Interviewer: What is the target?

Designer: It is a coil-containing protein from the Autolykiviridae viruses, possibly just one domain of it.

Interviewer: The target sequence is: MNKFELVSVEEVLAKMPKSIHQHVELVKEQMRENIQHGYKFNDLYVLFEPWDKTLMVQCVEGKGLNSEFVEALYKAAINNGFEYIQFVTPHKGLHRMVKELKPERVEYRYICKLSEVNL

The starting antibody Fv, numbered sequentially along each chain, is: VH: QVQLVQSGGGVVQPRRSLRLSCAASGFTFSLFGMHWVRQAPGKGLEWVAVIRTDGSEKYYADSVKGRFTVSRDNSKNTLYLQMNSLRAEDTSVYYCARSRNYVSFGGIFPGLFDTWGQGTLVTVSS VL: QPVLTQPPSASGSPGQRVTISCSGSSSFSDDYDVNWYQQLPGTAPKLLIYSNIIRRSGVPDRFSGSKSGTSASLAISGLQSEDEAVYYCAAFDDSNSYIAVFGGGTKLTVL

The two are predicted to dock like this:
């Protein structure tokens, strides 16, 4: 069910350099303050920020972006009581996979209402 | 409880200066971008300025560039607006606002203000 | 120079549905986020709707947001007297990073 593995600040800095390079100190402090959380899913690294009713996927970096990841993410978000997932990513592969779940799209941000997702 | 408490407003003559303060509590202030938004009497909201979490970058509306300076002291959890060369058209209620976190914009999510101060009236009159 | 345009006023009777529009100028792309704020008389604005469609926690479900292209809407169903307020849409200016843009505001009167 939950294939996401929590990762340290050091591992995020090492594995997500493209996503955070201008904001290294901000990301470090946000993770230390539990505002953001780093996880890995196979060879894929993610930063999550829970806020209000929404799980924000701040950054995704690495290999293995596929439908298995997207399904696992949606299930984990539902199981944790979120009503929405918001994606902000330049990653074209994530865009394609999220599109198949029929989200209400903002063009470089994706918003998915979880109660309307057919898993 | 996330809270922004403002002070420093008042009545001032044209071409004088005034400094506004916005004290933050209930969150880690240094991790959030901060904005100033103003509202002239009977008018709409006007964005004024933004400052990054670490104070390294600042941006201003054209109407205030060169006259206003935004700053922050993260050790005191306080946001400031220094207003110089004040004009009658600067008369407004001034709000501080916390932006939502967004890593790609340096902790700033422009146009998304999840917490607002109570407002401080600045009146510029001769 | 991006602009968000709202009607200056709107009105409705209790129980009715009212829609408030927010149109982005041609300089906005179709993908910009719109947020909605409610300003009750004599108070600071409060975040009502974020990311075009998401109600902030504590906002009644009779408030809803939508967006199609450069046009966004706030709808209020089952209108109540306490809904009398000024409503603002807001977005950021993609061409000038970190600059927030507000609409002119819509004064809603409950008849």
């Amino acid at each position: 069910m939950n294939k996401f593995e929590l990762v340290s600040v050091e591992e995020v800095l090492a594995k997500m350099p493209k996503s955070i390079h201008q904001h290294v100190e901000l990301v470090k402090e946000q993770m230390r303050e539990n505002i953001q959380h780093g996880y890995k899913f196979n060879d894929l690294y993610v930063l999550f920020e829970p806020w209000d009713k929404t799980l924000m996927v701040q950054c995704v970096e690495g290999k293995g972006l596929n439908s298995e990841f997207v399904e696992a993410l949606y299930k984990a978000a539902i199981n944790n009581g979120f009503e929405y997932i918001q994606f902000v990513t330049p990653h074209k592969g994530l865009h394609r996979m999220v599109k198949e779940l029929k989200p209400e799209r903002v063009e470089y941000r994706y918003i998915c209402k979880l109660s309307e997702v057919n898993l | 409880q996330v809270q922004l408490v403002q002070s420093g407003g008042g009545v001032v003559q044209p071409r004088r200066s005034l400094r506004l303060s916005c004290a933050a509590s209930g969150f880690t202030f240094s991790l959030f971008g901060m904005h100033w938004v103003r509202q002239a009497p009977g008018k709409g909201l006007e964005w004024v300025a933004v400052i990054r979490t670490d104070g390294s970058e600042k941006y201003y509306a054209d109407s205030v560039k060169g006259r206003f300076t935004v700053s922050r002291d993260n050790s005191k959890n306080t946001l400031y607006l220094q207003m110089n060369s004040l004009r009658a058209e600067d008369t407004s209620v001034y709000y501080c606002a916390r932006s939502r976190n967004y890593v790609s914009f340096g902790g700033i999510f422009p146009g998304l203000f999840d917490t607002w101060g109570q407002g401080t009236l600045v009146t510029v009159s001769s | 120079q991006p602009v968000l345009t709202q009607p200056p006023s709107a009105s409705g009777s209790p129980g009715q549905r009212v829609t408030i529009s927010c149109s982005g100028s041609s300089s906005f792309s179709d993908d910009y986020d719109v947020n909605w704020y409610q300003q009750l008389p004599g108070t600071a604005p409060k975040l009502l709707i974020y990311s075009n469609i998401i109600r902030r926690s504590g906002v009644p479900d009779r408030f809803s947001g939508s967006k199609s292209g450069t046009s966004a809407s706030l709808a209020i169903s089952g209108l109540q007297s306490e809904d009398e307020a000024v409503y603002y849409c807001a977005a950021f200016d993609d061409s000038n990073s970190y600059i927030a843009v507000f609409g002119g505001g819509t004064k809603l009167t409950v008849l």

Where does it sit?

Designer: Heavy-chain loops meet the target helix around E33 and the strands carrying W51 and Q58, while light-chain residues cover target D52 and R109. All structures and outcomes here come from computation, not experiment.

Interviewer: The first mutant combines heavy-chain R100->K and Y102->S in CDR-H3. R100 pairs with target E49 and rests on W51, while Y102 lies against target M56 and V88. What happens?

Designer: The calculation favors it, making it the running best. K100 keeps both contacts and adds target M56, and heavy-chain N101 reaches target I35. S102 makes only faint contact. Smaller side chains may help the loop settle, but neither mutation is isolated.

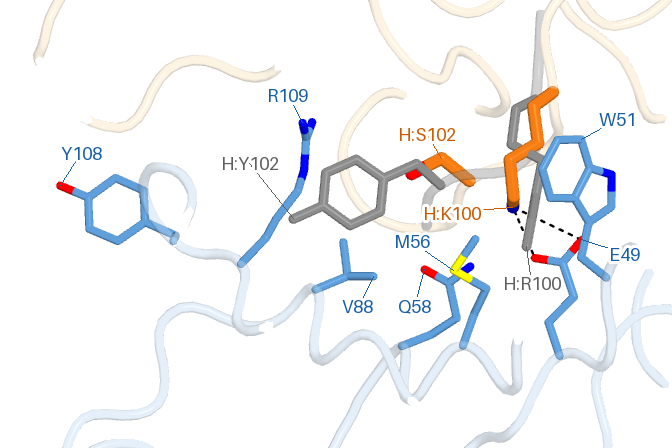
Heavy-chain R100->K and Y102->S near target E49, W51 and M56, with old side chains gray, new ones orange and target residues blue. These views use one predicted model apiece and draw its polar contacts as dashes; the text counts only contacts that most of the models share.

Interviewer: What about heavy-chain L31->W with light-chain Y50->F? L31, in CDR-H1, touches target E29, E33 and I35. Framework Y50 contacts target W51 and hydrogen-bonds to D52 and T54.

Designer: This mutant underperforms badly in silico, and cannot be placed reliably on the target. Tryptophan may crowd the helix, and phenylalanine lacks the hydrogen-bonding hydroxyl. Either could be responsible.

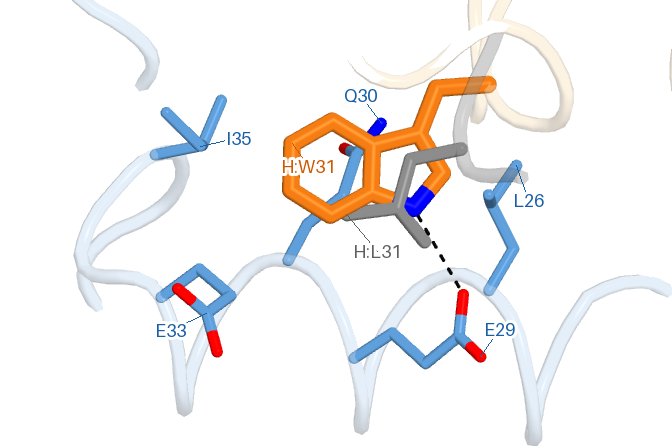
Heavy-chain L31->W near target E29, E33 and I35.

Interviewer: In CDR-H2, heavy-chain R52 and T53 only graze target H23 and L26, respectively. How do R52->W and T53->Y fare?

Designer: Together they outperform the running best in silico and replace it. Y53 now packs against target L26, plausibly burying nonpolar surface. W52 has no consistent contact at this stage, and the credit belongs to the pair.

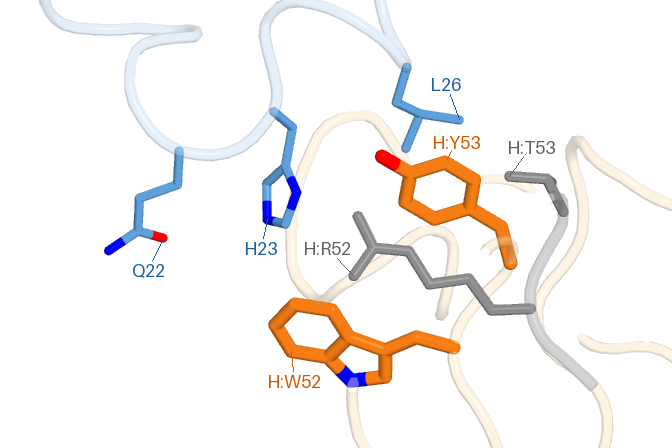
Heavy-chain R52->W and T53->Y near target H23 and L26.

Interviewer: Heavy-chain G111, in CDR-H3, has no stable target contact. What does G111->L do?

Designer: It is favored by the calculation and is carried forward. The pose shifts, and leucine brushes target M56 and R109. Such light contact explains little, so the benefit may come from loop shape or repositioning.

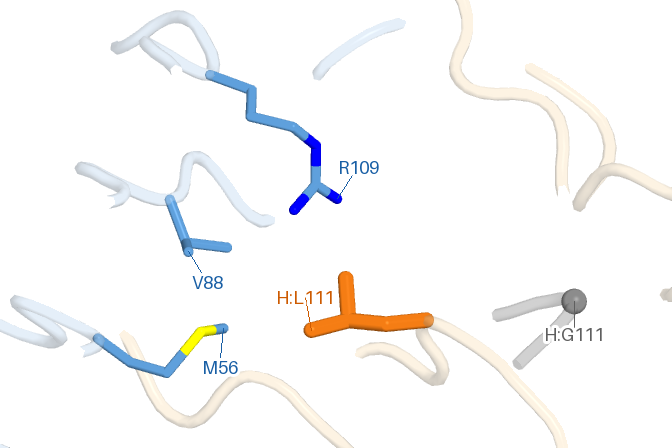
Heavy-chain G111->L near target M56, V88 and R109, with the old binder laid onto the new pose.

Interviewer: Take heavy-chain F105->I with light-chain D33->E. F105, in CDR-H3, rests on target P90, and D33, in CDR-L1, forms a salt bridge with target R109.

Designer: The calculation disfavors this mutant. I105 trades target P90 for S19. E33 of the light chain keeps the bridge and adds a hydrogen bond to target Q86. These contacts do not clearly explain the decline.

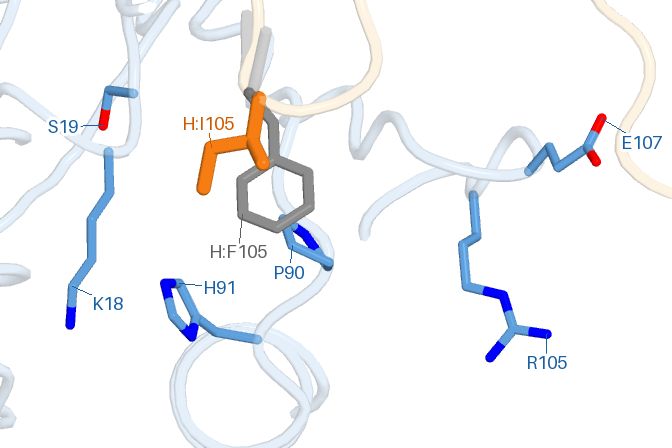
Heavy-chain F105->I near target S19 and P90.

Interviewer: And light-chain S97->R, in CDR-L3, where serine makes no lasting target contact?

Designer: It comes out level in silico, so the running best stays. The pose moves, but arginine finds no partner either, which probably makes its charge irrelevant.

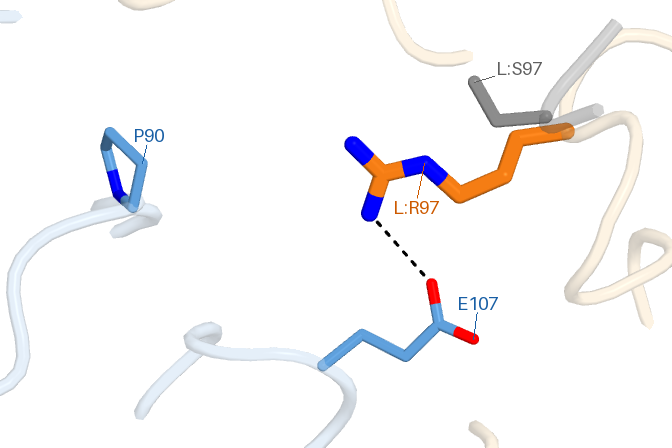
Light-chain S97->R, with target P90 and E107.

Interviewer: Heavy-chain L111 lightly touches target M56 and R109. What about L111->D?

Designer: That underperforms in silico, even though aspartate forms a salt bridge with target R109. Shedding water from a charge beside methionine may cost more than the bridge repays.

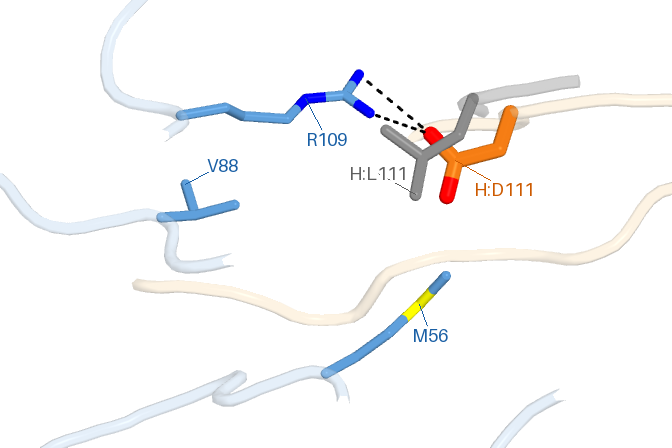
Heavy-chain L111->D near target M56 and R109.

Interviewer: Suppose heavy-chain F105->L alone replaces the ring on target P90.

Designer: The calculation sees little difference, and F105 stays. Leucine settles against target K18 and S19 instead, suggesting that one packing contact can substitute for another here.

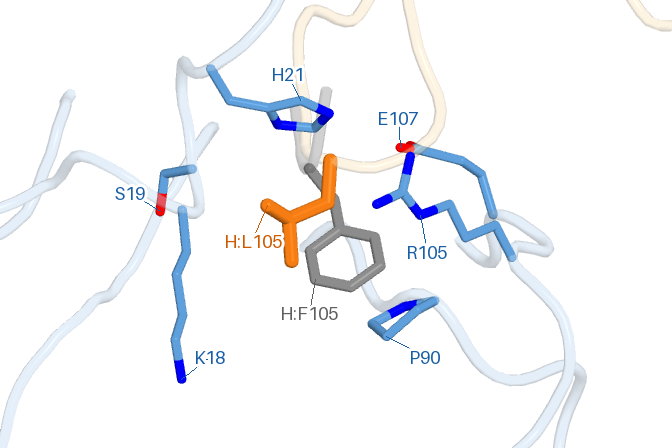
Heavy-chain F105->L near target K18, S19 and P90.

Interviewer: How about light-chain S57->V and S95->R? S57, in CDR-L2, hydrogen-bonds to target D52 through both backbone and side chain. S95, in CDR-L3, has no steady partner.

Designer: The pair is disfavored by the calculation. V57 keeps the backbone bond and touches target D52 and K53, while R95 stays unengaged. Losing the hydroxyl bond is a plausible cause, though not an isolated one.

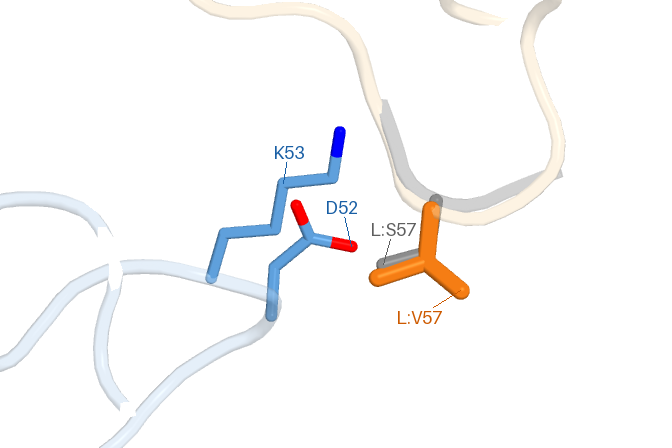
Light-chain S57->V near target D52 and K53.

Interviewer: Consider light-chain D33->Y and S97->T, changing the salt-bridge partner of target R109 and a serine without contacts.

Designer: The result is a tie in silico, and neither is kept. Y33 packs against target R109 and I111 and hydrogen-bonds to the backbone of R109 and Y110, while T97 adds no contact. Those gains may offset the lost bridge and some lost heavy-chain packing around the helix.

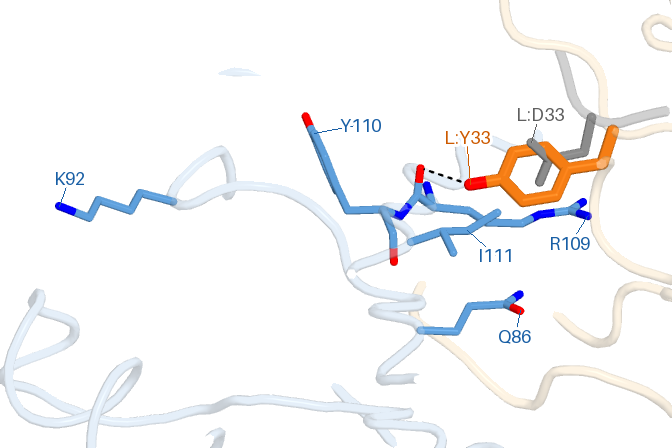
Light-chain D33->Y near target R109, Y110 and I111.

Interviewer: What of heavy-chain L112->D, in CDR-H3, with light-chain Y50->F? Both original residues lean on target W51, and Y50 also bonds to target D52 and T54.

Designer: The calculation strongly disfavors it. The pose shifts, D112 disengages, and F50 retains only target W51. Heavy-chain K100 also loses its bridge to target E49. Charge probably suits this aromatic patch poorly, but the missing hydroxyl could matter too.

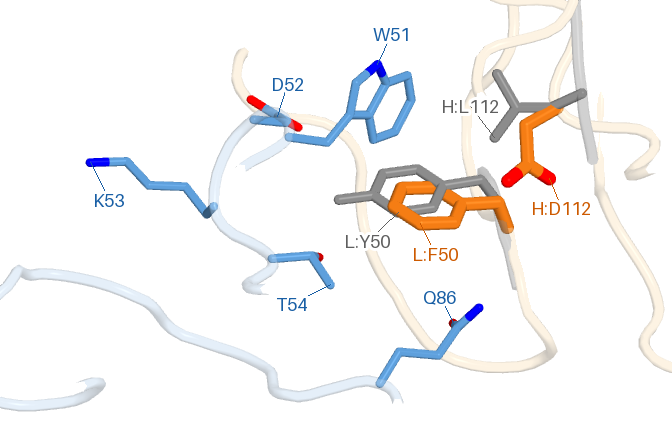
Heavy-chain L112->D and light-chain Y50->F near target W51, D52 and T54.

Interviewer: Heavy-chain I108, in CDR-H3, covers target H23 and L26. Light-chain R55, in CDR-L2, makes a backbone hydrogen bond to target K53 despite their like charges. What follows from I108->T and R55->K?

Designer: This mutant underperforms in silico. T108 only skims its two partners, and K55 loses the hydrogen bond. Less nonpolar cover and the missing bond may both contribute.

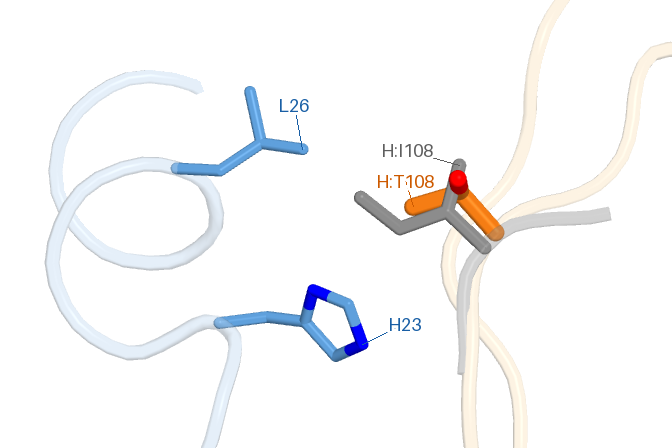
Heavy-chain I108->T near target H23 and L26.

Interviewer: And heavy-chain Y53->G, removing the ring that lies on target L26?

Designer: It underperforms by a wide margin in silico. Glycine makes no stable contact, and heavy-chain L31 loses target I35. The ring seems to help seat the binder along the helix.

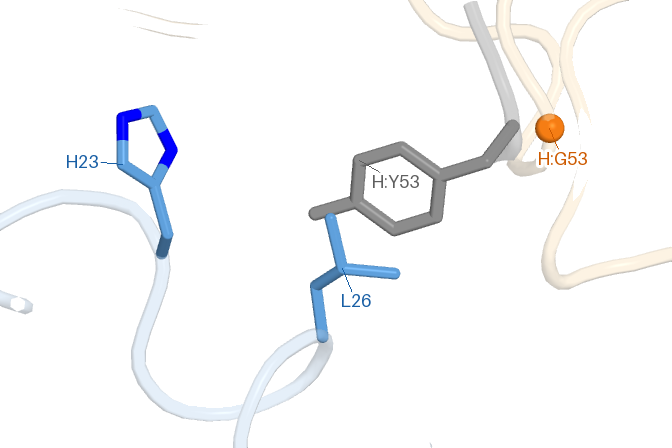
Heavy-chain Y53->G near target H23 and L26.

Interviewer: How does heavy-chain F105->Y do with light-chain Y32->F? F105 sits on target P90, while Y32, in CDR-L1, has no regular contact.

Designer: The calculation has no real preference, so the running best stands. Y105 keeps target P90 and adds hydrogen bonds to the backbone of S19 and V60, while light-chain F32 remains unengaged. The new bonds may merely replace bonds to water.

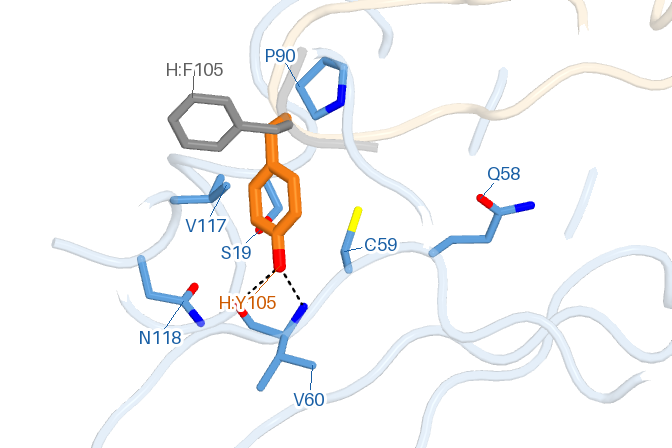
Heavy-chain F105->Y near target S19, V60 and P90.

Interviewer: What if heavy-chain Y53->R changes the side chain against target L26?

Designer: That is heavily disfavored by the calculation. Arginine still packs against L26, but heavy-chain L31 loses target Q30 and I35. Length alone seems insufficient, and a flexible, charged chain probably substitutes poorly for a ring.

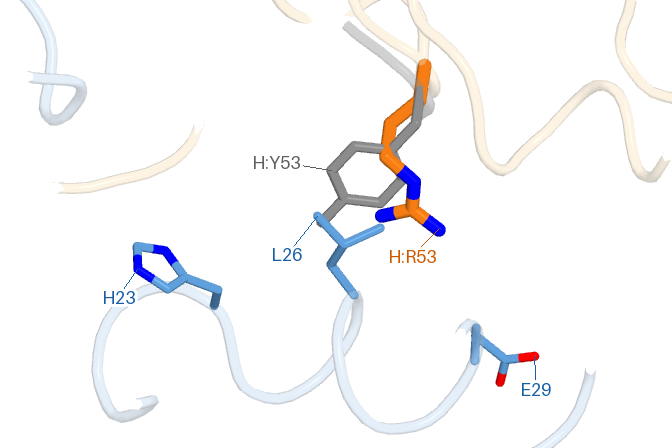
Heavy-chain Y53->R near target H23, L26 and E29.

Interviewer: Light-chain S95 and S97 both lack steady contacts. What do S95->N and S97->N bring?

Designer: They underperform in silico. Neither asparagine engages the target, yet the pose shifts and heavy-chain contacts rearrange. Any effect is presumably indirect.

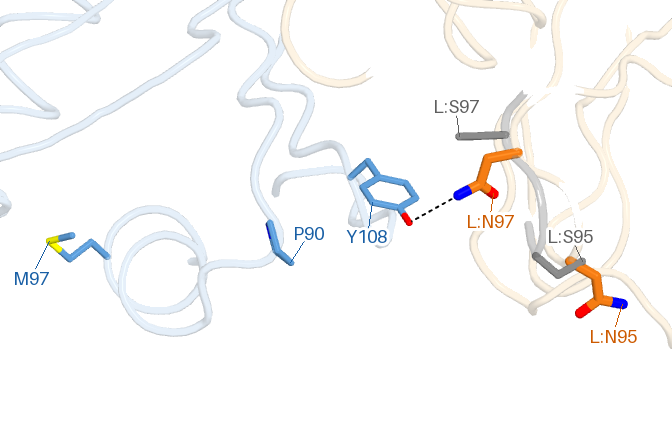
Light-chain S95->N and S97->N, with target P90, M97 and Y108.

Interviewer: What about heavy-chain T28->L and V103->S? T28, in CDR-H1, hydrogen-bonds to target E33, and the backbone of V103, in CDR-H3, bonds to target Q58.

Designer: The calculation disfavors the combination. L28 only packs against target E33, S103 loses the backbone bond, and heavy-chain L31 and F32 both leave target I35. The two hydrogen bonds may help hold these loops in place.

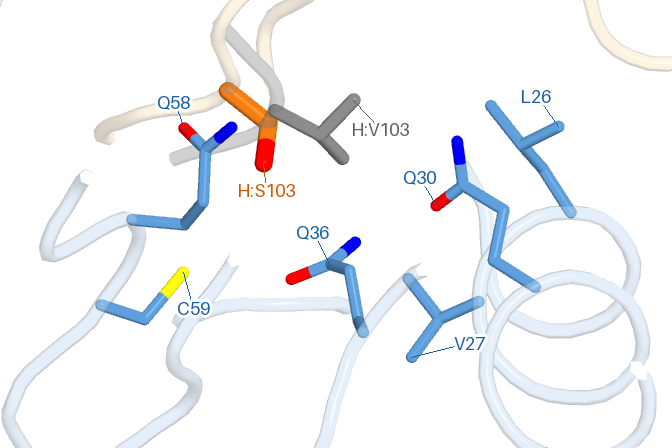
Heavy-chain V103->S near target Q58 and C59.

Interviewer: Which design is best overall?

Designer: The one carrying heavy-chain R52->W, T53->Y, R100->K, Y102->S and G111->L. It far outperforms the start in silico, though confidence in its predicted interface is only moderate. In that model, W52 packs against target H23 and S102 hydrogen-bonds to target Q58.

Its sequence is: VH: QVQLVQSGGGVVQPRRSLRLSCAASGFTFSLFGMHWVRQAPGKGLEWVAVIWYDGSEKYYADSVKGRFTVSRDNSKNTLYLQMNSLRAEDTSVYYCARSKNSVSFGGIFPLLFDTWGQGTLVTVSS VL: QPVLTQPPSASGSPGQRVTISCSGSSSFSDDYDVNWYQQLPGTAPKLLIYSNIIRRSGVPDRFSGSKSGTSASLAISGLQSEDEAVYYCAAFDDSNSYIAVFGGGTKLTVL

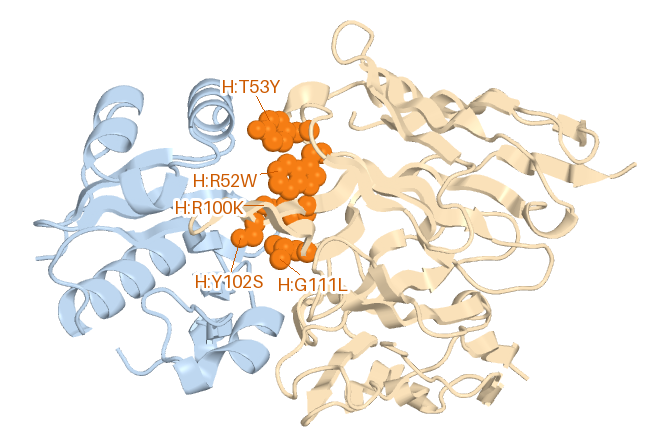
The final complex, with the target pale blue, the binder pale orange and side chains that differ from the start as orange spheres.

Interviewer: So what does this target want from a binder?

Designer: The predictions favor nonpolar cover over target H23 and L26, from heavy-chain W52, I108 and most clearly Y53, with heavy-chain L31 and F32 on target I35. They favor leucine at heavy-chain 111, and the best design surrounds target W51 with heavy-chain L112, light-chain Y50 and heavy-chain K100, which also pairs with target E49.

Paired mutations suggest keeping the hydroxyls of light-chain Y50 and S57 at target D52, and the bonds from heavy-chain T28 and V103 to target E33 and Q58. Heavy-chain 105 tolerates leucine or tyrosine, and light-chain 33 appears to accept tyrosine.

The predictions argue against glycine or arginine at heavy-chain 53, aspartate at heavy-chain 111 and, less certainly, aspartate at heavy-chain 112 or tryptophan at heavy-chain 31.